Computed effects of mutations in a nanobody directed at a phospholipid-binding protein from Lactobacillaceae

Target, phospholipid-binding protein from Lactobacillaceae: MKIDIPVTNGYLPDKFGKHAADEFKRDGGPIRSFPITLTDVPAGTKTFAVTMIDHDAIPVGGFTWIHWVAANIDGSLTVIPENASLDPAIQMTYGKNSQGGHMVNNPDEALGTHYTGPMPPDKDHRYTTTVYALDDQLPLQDGFWLNELWDAMEGHVLAQATEVVLSRV
Starting design, a nanobody (VHH) of 118 residues: QVQLQESGGGLVQAGGSLRLSCAASAASLRKYSMGWYRQAPGKERAAAAAAFLTGYIYAADSVKGRFTISRDNAKNTVYLQMNSLKPEDTAVYYCAAMRLGRGFREYWGQGTQVTVSS

The two are predicted to dock like this:
Amino acid sequence: MKIDIPVTNGYLPDKFGKHAADEFKRDGGPIRSFPITLTDVPAGTKTFAVTMIDHDAIPVGGFTWIHWVAANIDGSLTVIPENASLDPAIQMTYGKNSQGGHMVNNPDEALGTHYTGPMPPDKDHRYTTTVYALDDQLPLQDGFWLNELWDAMEGHVLAQATEVVLSRV
Amino acid sequence: QVQLQESGGGLVQAGGSLRLSCAASAASLRKYSMGWYRQAPGKERAAAAAAFLTGYIYAADSVKGRFTISRDNAKNTVYLQMNSLKPEDTAVYYCAAMRLGRGFREYWGQGTQVTVSS
């Protein structure tokens, strides 16, 4: 399986991150998810799960920052479309990102349970996106944690693919 | 809500030094990562230096070894010591406070002009 994320010279377009126009932001945070093109998806794939994380946040905040956690995405898709995280036509189970964690506890549930884009405060950061192709729907409810995703995926992963993109400071 | 006020900008000859100050009110800076950002004419605002709550110190490659960020939590103030100034350091300099809390909140000062003449 392969994934493709739109980039220019390795950089995620500004629409999906810190420098997005206000129409792509909610409470100052970038909320429009980028599209993901999927190729060579294994036969028997029923659902996808998606994670996006920033390890370059560790020196800044003391831990990896979780930007997006989603599960139970329709496994017949060849493209997870732009804005899929907020588009009600694209069914998924919404996991908590780091804004939804107890240290931040953002009262805006949408910002804590959907894609929130790169906002690197010091320098360009690397953002790691992984898509998992799964042989079943997972028994997860909205508001699940990344560790619960990992537990639920055990024994169900047919393939995974990872792409690293830069987002500018 | 943090309110930030920059001072110490001005005109300086190349090779000179300036010290910028950023005084905070309405909240203590000890709970914030602090940064200095700059916007040169026709350019986007970019990070120059930052002091994170973890103790991590960031400096952009263009200012590394010349600019030093420091903070005095007792005075609720952040400083930028700028040495060996170059004409390309000409910009509006902004102080910023970053906090994990009610979203990705960045608080900005109004900016102070630094002009480096050749």

Residues were numbered sequentially along each chain as shown, not by an antibody numbering scheme. The structures and binding effects described here were all computed; none was measured.

In the starting model, the nanobody met the target through its second and third complementarity-determining regions (CDR2 and CDR3) and part of its framework. In CDR2, Phe52, Thr54, Tyr56 and Tyr58 lay over target residues Pro59, Val60, Gly61, Pro121, Asp122 and Lys123. In CDR3, Phe104 packed on target Gln99 and Met119. From the framework, Tyr37 hydrogen-bonded to the backbone of target Pro121, and Glu44 formed a salt bridge with target Arg168. Each design below was compared with the template, meaning the best design up to that point, which at first was the starting design.

Design 1 combined Tyr56→Asp in CDR2 with Phe104→Trp in CDR3. Tyr56 had packed on target Pro59 and Asp122, and Phe104 on target Gln99 and Met119. With both mutations, the binder was predicted to bind the target less tightly, and the template was kept. Neither new side chain could be placed reliably. One likely factor is that Asp56 would bring a negative charge close to target Asp122, although the two mutations were not separated.

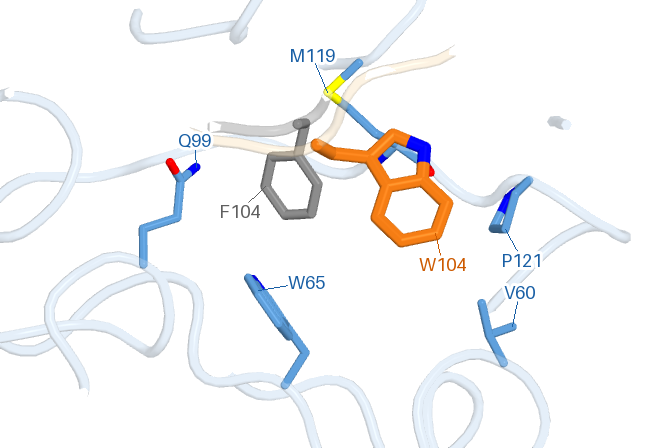
Close-up of Phe104→Trp, with the old side chain in gray, the new one in orange and target residues Val60, Trp65, Gln99, Met119 and Pro121 in blue. Dashes in these pictures mark polar contacts in a single prediction; the description keeps to bonds found in a majority of the models.

Design 2 carried two CDR2 mutations, Phe52→Leu and Tyr58→Ser. Phe52 had packed on target Val60, Pro121 and Asp122. Tyr58 had packed on target Asp122 and Lys123 and hydrogen-bonded to the backbone of Asp122. For the modelled complex, the double variant was an affinity-reducing change, and the template stayed as it was. No dependable contacts were computed for either replacement. Both are smaller and lack an aromatic ring, so lost packing surface is a plausible cause.

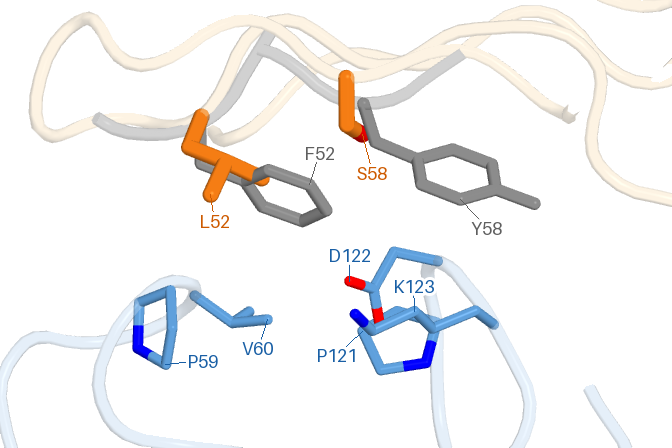
Close-up of Phe52→Leu and Tyr58→Ser laid onto the earlier pose, with target residues Pro59, Val60, Pro121, Asp122 and Lys123.

Design 3 paired Phe52→Asp with Arg102→Tyr in CDR3. Phe52 had the packing contacts just described, whereas Arg102 only grazed target Asn106 and Pro107. Following these mutations, predicted binding to the target was reduced, and the template was retained. The new side chains had no reliable placement. Asp52 would replace a hydrophobic ring with a charged group beside Val60 and Pro121, which may have contributed.

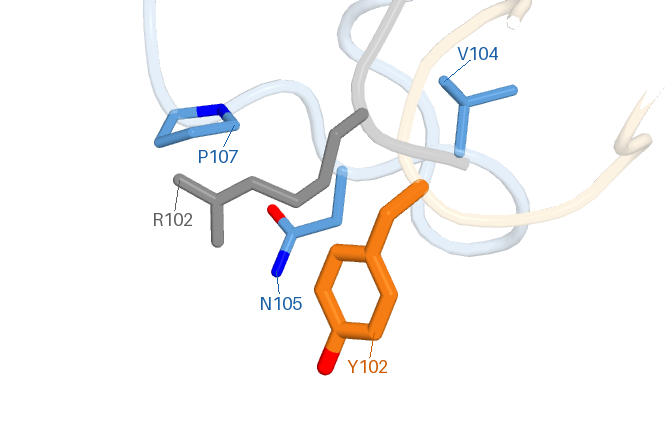
Close-up of Arg102→Tyr laid onto the earlier pose, with target residues Val104, Asn105 and Pro107.

Design 4 carried a single CDR3 mutation, Gly101→Arg. Gly101 had made only slight contact with target Val104 and Asn106. In silico, Gly101→Arg should raise affinity for the target, and it was carried into the template. Arg101 itself made only light contacts, with target His102, Met103, Val104 and Asn105. The neighboring Arg102 gained a backbone-to-backbone hydrogen bond with target Val104, which may account for part of the predicted gain.

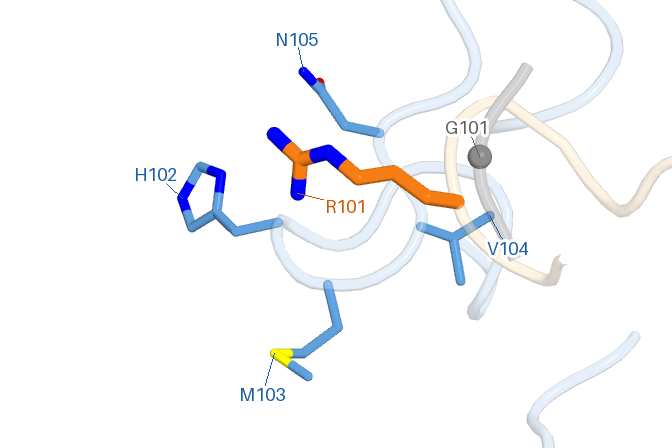
Close-up of Gly101→Arg, with target residues His102, Met103, Val104 and Asn105.

Design 5 combined Tyr56→Arg with Gly103→Leu. In the new template, Tyr56 packed on target Pro59, Val60 and Asp122 and hydrogen-bonded to Asp122; Gly103 lightly touched target Gln99, Val104 and Asn106. With this pair, the binder was predicted to bind the target far less tightly, and the template was unchanged. Neither replacement had a dependable pose. Arg56 could in principle attract Asp122, so the result suggests that charge did not make up for the lost aromatic ring, unless Leu103 was the main cause.

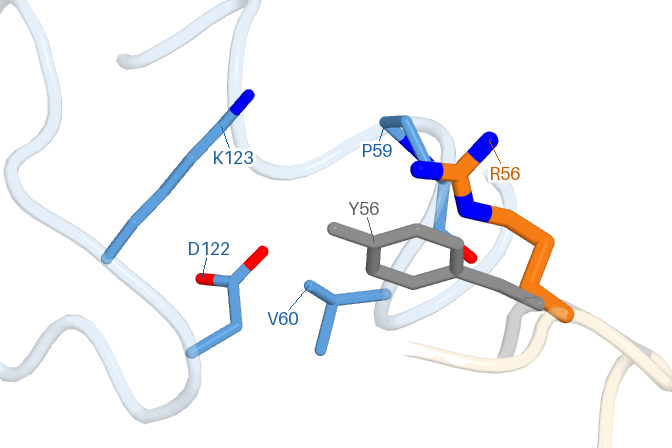
Close-up of Tyr56→Arg laid onto the earlier pose, with target residues Pro59, Val60, Asp122 and Lys123.

Design 6 changed adjacent CDR3 residues, Arg102→Ile and Gly103→Ser. Arg102 had supplied the backbone hydrogen bond to target Val104, and Gly103 had made its light contacts with Gln99, Val104 and Asn106. For the modelled complex, the double variant was an affinity-reducing change and was not kept. Ile102 lost the backbone bond and only brushed Gln99, while Ser103 held no steady contact. Leu100 also lost its packing on target Trp65, though Thr54 gained a hydrogen bond to the backbone of Val60. The losses in CDR3 probably outweighed that gain.

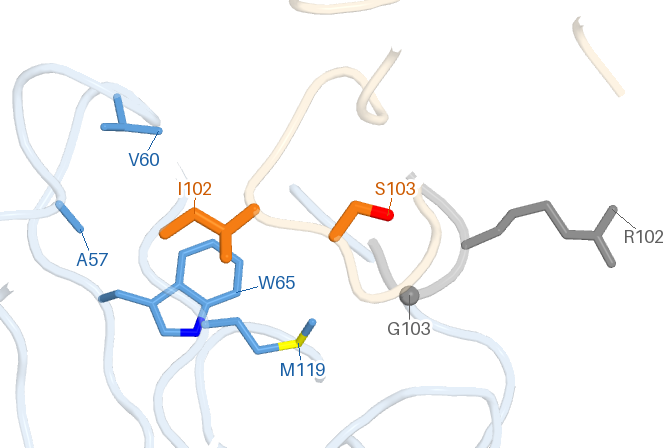
Close-up of Arg102→Ile and Gly103→Ser, with the old binder laid onto the new pose and target residues Ala57, Val60, Trp65 and Met119.

Design 7 joined Leu100→Phe and Phe104→Tyr, both in CDR3. Leu100 had packed on target Trp65 and Phe104 on target Met119. Following these mutations, predicted binding to the target was enhanced, and both entered the template. Phe100 now packed on Val60, while Tyr104 stayed on Met119. The larger ring at position 100 may have helped, but these contacts alone do not explain the gain or divide it between the two mutations.

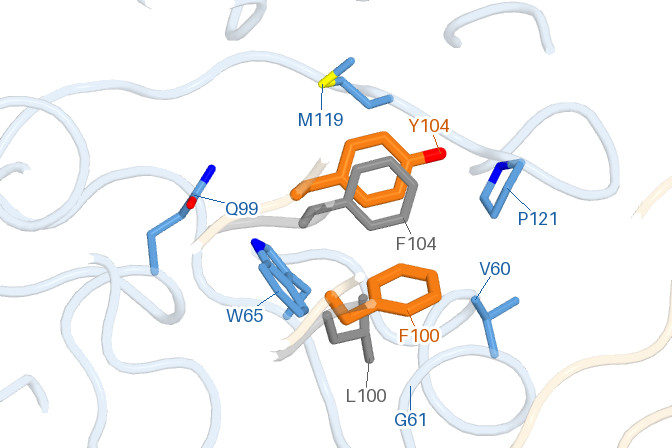
Close-up of Leu100→Phe and Phe104→Tyr, with target residues Val60, Gly61, Trp65, Gln99, Met119 and Pro121.

Design 8 combined Thr54→Ala with Arg105→Lys. Thr54 had hydrogen-bonded to the backbone of target Pro59 and packed on Gly61; Arg105 had formed a salt bridge with target Asp27. In silico, this pair should lower affinity for the target by a large margin, and the template was kept. No reliable contacts remained to be read at either position. Alanine has no hydroxyl with which to replace the threonine hydrogen bond, a likely but unisolated part of the loss.

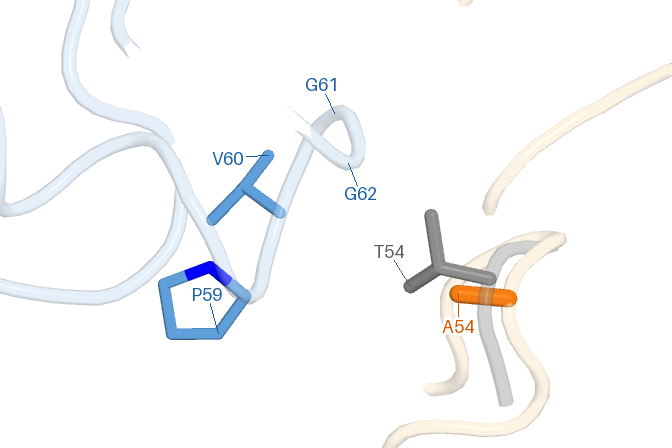
Close-up of Thr54→Ala laid onto the earlier pose, with target residues Pro59, Val60, Gly61 and Gly62.

Design 9 tested Arg102→Gly alone. Arg102 had kept its backbone-to-backbone hydrogen bond with target Val104. With Arg102→Gly, the binder was predicted to bind the target far less tightly, and Arg102 was retained. Gly102 could not be placed with confidence. Glycine still has a backbone able to form such a bond, so the contacts do not explain the size of the loss.

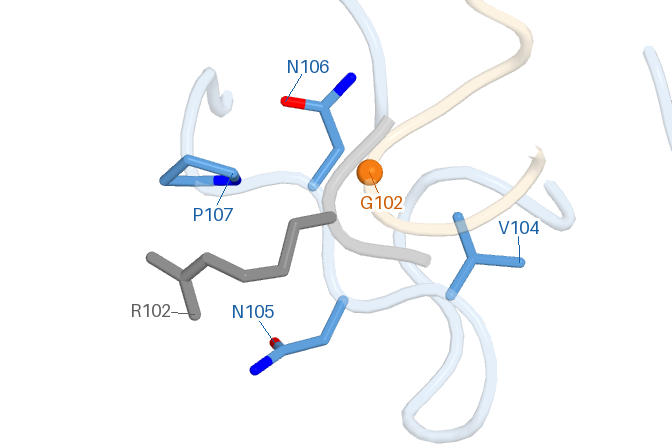
Close-up of Arg102→Gly laid onto the earlier pose, with target residues Val104, Asn105, Asn106 and Pro107.

Design 10 combined Tyr56→Asn with Tyr104→Leu. Tyr56 had packed on target Pro59, Val60 and Asp122 and hydrogen-bonded to Asp122, while Tyr104 had packed on Met119. For the modelled complex, the double variant was a strongly affinity-reducing change, and the template stood. Neither new side chain had a trustworthy position. Both mutations removed an aromatic ring, which is the simplest likely reason.

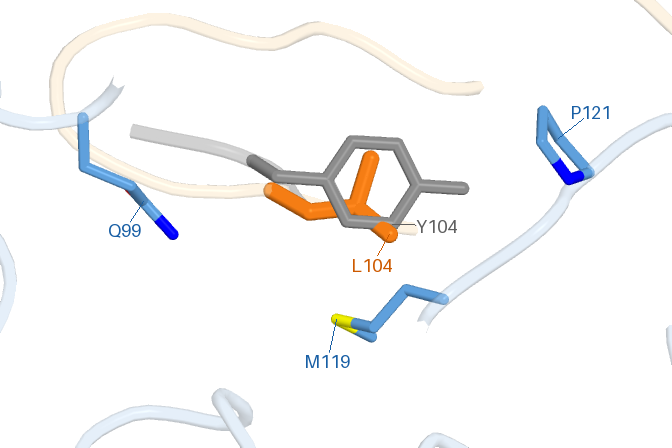
Close-up of Tyr104→Leu laid onto the earlier pose, with target residues Gln99, Met119 and Pro121.

Design 11 carried Lys31→Asp and Ser33→Gly in CDR1 and Met98→Tyr in CDR3. Lys31 and Ser33 had held no steady contact with the target, and Met98 had only skimmed target Pro121. Following the three mutations, predicted binding to the target was enhanced, and all were carried forward. Tyr98 now packed on Pro121, while Asp31 and Gly33 remained without steady contacts. Elsewhere, Thr54 hydrogen-bonded to the backbone of Val60, Gly103 formed a backbone-to-backbone bond with Val104, and Tyr104 packed on Trp65. The aromatic ring at position 98 is a plausible contributor, but the three mutations were not separated.

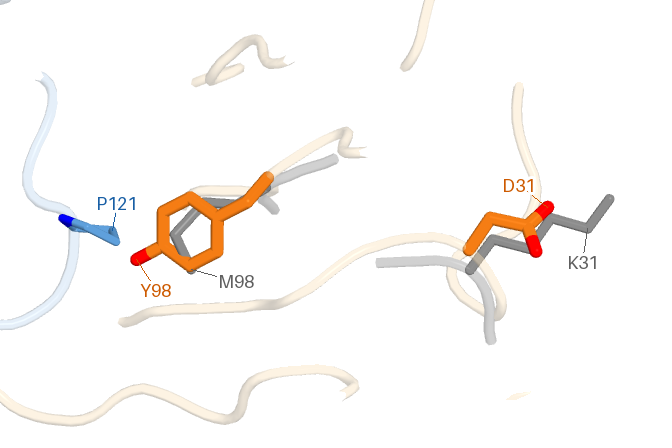
Close-up of Met98→Tyr and Lys31→Asp, with target residue Pro121.

Design 12 paired Leu29→Ile in CDR1 with Arg102→Gly, now in the changed template. Leu29 had made no steady contact, and Arg102 still held its backbone bond to target Val104. In silico, this pair should raise affinity for the target, and both mutations joined the template. Gly102 preserved the backbone bond, although Gly103 lost its own. The contacts do not show why Arg102→Gly was acceptable here and not in design 9; the altered template, Ile29 or both may have mattered.

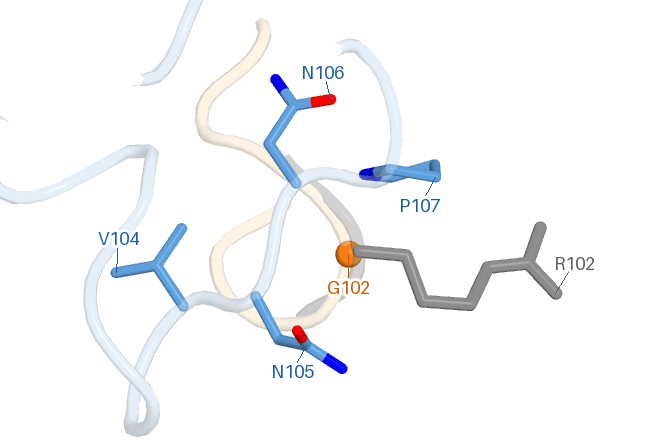
Close-up of Arg102→Gly, with target residues Val104, Asn105, Asn106 and Pro107.

Design 13 combined Arg101→His with Gly103→Leu. Arg101 had lightly touched target Val104, and Gly103 had lightly touched Gln99, Val104 and Asn106. With both mutations, the binder was predicted to bind the target far less tightly, and neither was kept. His101 still grazed Val104, but Leu103 found no steady contact. Phe100 lost its packing on Trp65, Tyr104 its backbone hydrogen bond to Gln99, and Arg105 its packing on Asp27. The bulk of leucine at position 103 may have disturbed the loop.

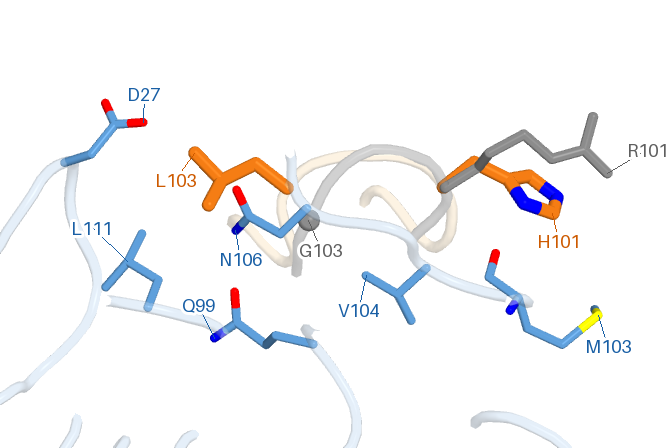
Close-up of Arg101→His and Gly103→Leu, with target residues Asp27, Gln99, Met103, Val104, Asn106 and Leu111.

Design 14 tested Tyr104→Phe alone. Tyr104 had packed on target Trp65 and Met119, its backbone had hydrogen-bonded to Gln99, and its side chain had hydrogen-bonded to the backbone of Met119. For the modelled complex, the Tyr104→Phe variant was a strongly affinity-reducing change, and Tyr104 stayed. Phe104 kept only the packing on Met119; Arg105 also lost packing on Asp27, and Glu106 on Met119. Phenylalanine lacks the hydroxyl needed for the side-chain hydrogen bond, a likely source of the loss.

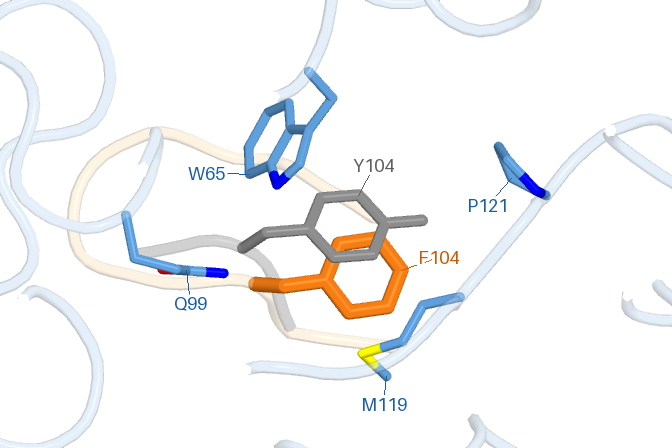
Close-up of Tyr104→Phe, with target residues Trp65, Gln99, Met119 and Pro121.

Design 15 carried Tyr56→Ala, Phe100→Ile and Arg105→Asp. Tyr56 had its contacts with Pro59, Val60 and Asp122; Phe100 had packed on target Gly61, Phe63, Trp65 and Val104; and Arg105 had packed on and formed a salt bridge with Asp27, with a further hydrogen bond to its backbone. Following these mutations, predicted binding to the target was greatly reduced, and the template was kept. None of the replacements could be placed reliably. Asp105 would set like charges against each other at Asp27, one probable cause among three mutations.

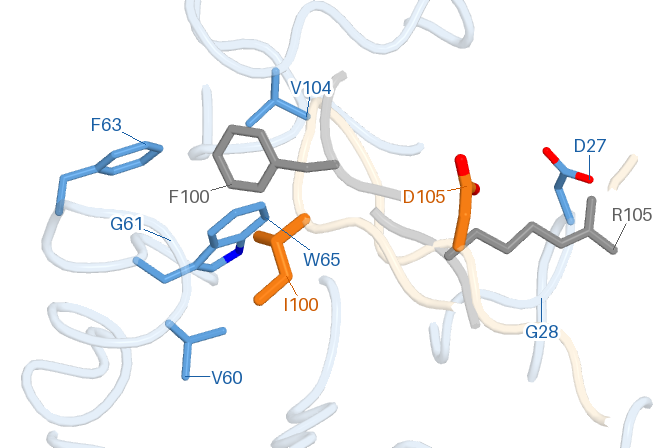
Close-up of Phe100→Ile and Arg105→Asp laid onto the earlier pose, with target residues Asp27, Gly28, Val60, Gly61, Phe63, Trp65 and Val104.

Design 16 combined Thr54→Leu, Tyr56→Asp and Phe100→Tyr. Thr54 had hydrogen-bonded to the backbone of target Pro59 and Val60 and packed on Gly61, while Tyr56 and Phe100 had the contacts given for design 15. In silico, this trio should lower affinity for the target by a large margin, and it was not adopted. No new side chain had a dependable pose. Leucine cannot replace the threonine hydrogen bonds, which may be part of the loss.

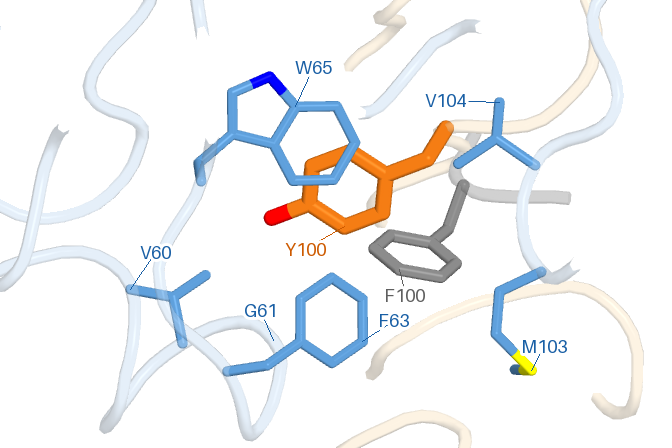
Close-up of Phe100→Tyr, with target residues Val60, Gly61, Phe63, Trp65, Met103 and Val104.

The best design overall was therefore the template set by design 12. It differed from the starting design by Leu29→Ile, Lys31→Asp, Ser33→Gly, Met98→Tyr, Leu100→Phe, Gly101→Arg, Arg102→Gly and Phe104→Tyr, and was predicted to bind far more tightly.

Best design: QVQLQESGGGLVQAGGSLRLSCAASAASIRDYGMGWYRQAPGKERAAAAAAFLTGYIYAADSVKGRFTISRDNAKNTVYLQMNSLKPEDTAVYYCAAYRFRGGYREYWGQGTQVTVSS

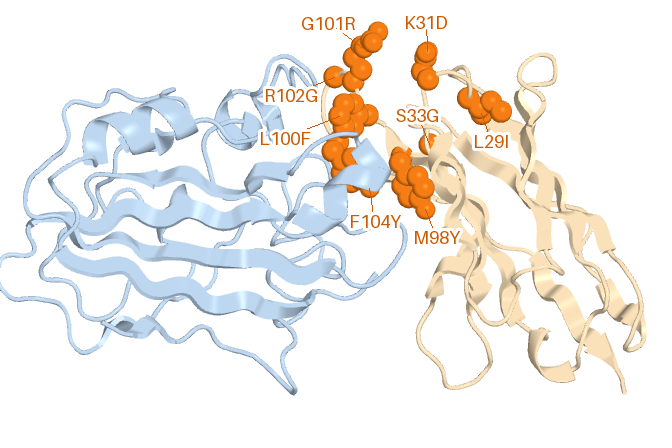
The whole complex of the best design, with the target in pale blue, the binder in pale orange and the side chains that differ from the start shown as orange spheres.

Taken together, the predictions favored a binder that covered the target's Pro59–Trp65 stretch, Met119 and the Pro121–Lys123 loop with aromatic side chains. The clearest lesson was at position 104, where tyrosine was preferred: its loss to phenylalanine alone was costly, and tryptophan and leucine fared poorly in combinations. Tyrosine was also favored at position 56, where aspartate, arginine, asparagine and alanine all failed, though always beside other mutations. With the same reservation, the predictions supported phenylalanine at positions 52 and 100, tyrosine at 58 and 98, and threonine at 54, where a small side chain could hydrogen-bond to the target backbone.

At position 105, arginine suited target Asp27; lysine and aspartate appeared only in losing combinations. Arginine at 101 was favored when tested alone, despite its light contacts. Glycine at 103 seemed preferable to serine or leucine, again without isolation. Position 102 depended on context: its backbone bond to target Val104 recurred in the better designs, but glycine succeeded only in the later template. Tyr37, Glu44 and Glu106 were never varied; their modelled contacts, including salt bridges from Glu44 to target Arg168 and from Glu106 to target Lys18, argue for leaving them in place. The predictions advise against placing negative charge near target Asp27 or Asp122, trimming the aromatic residues, or adding bulk at position 103.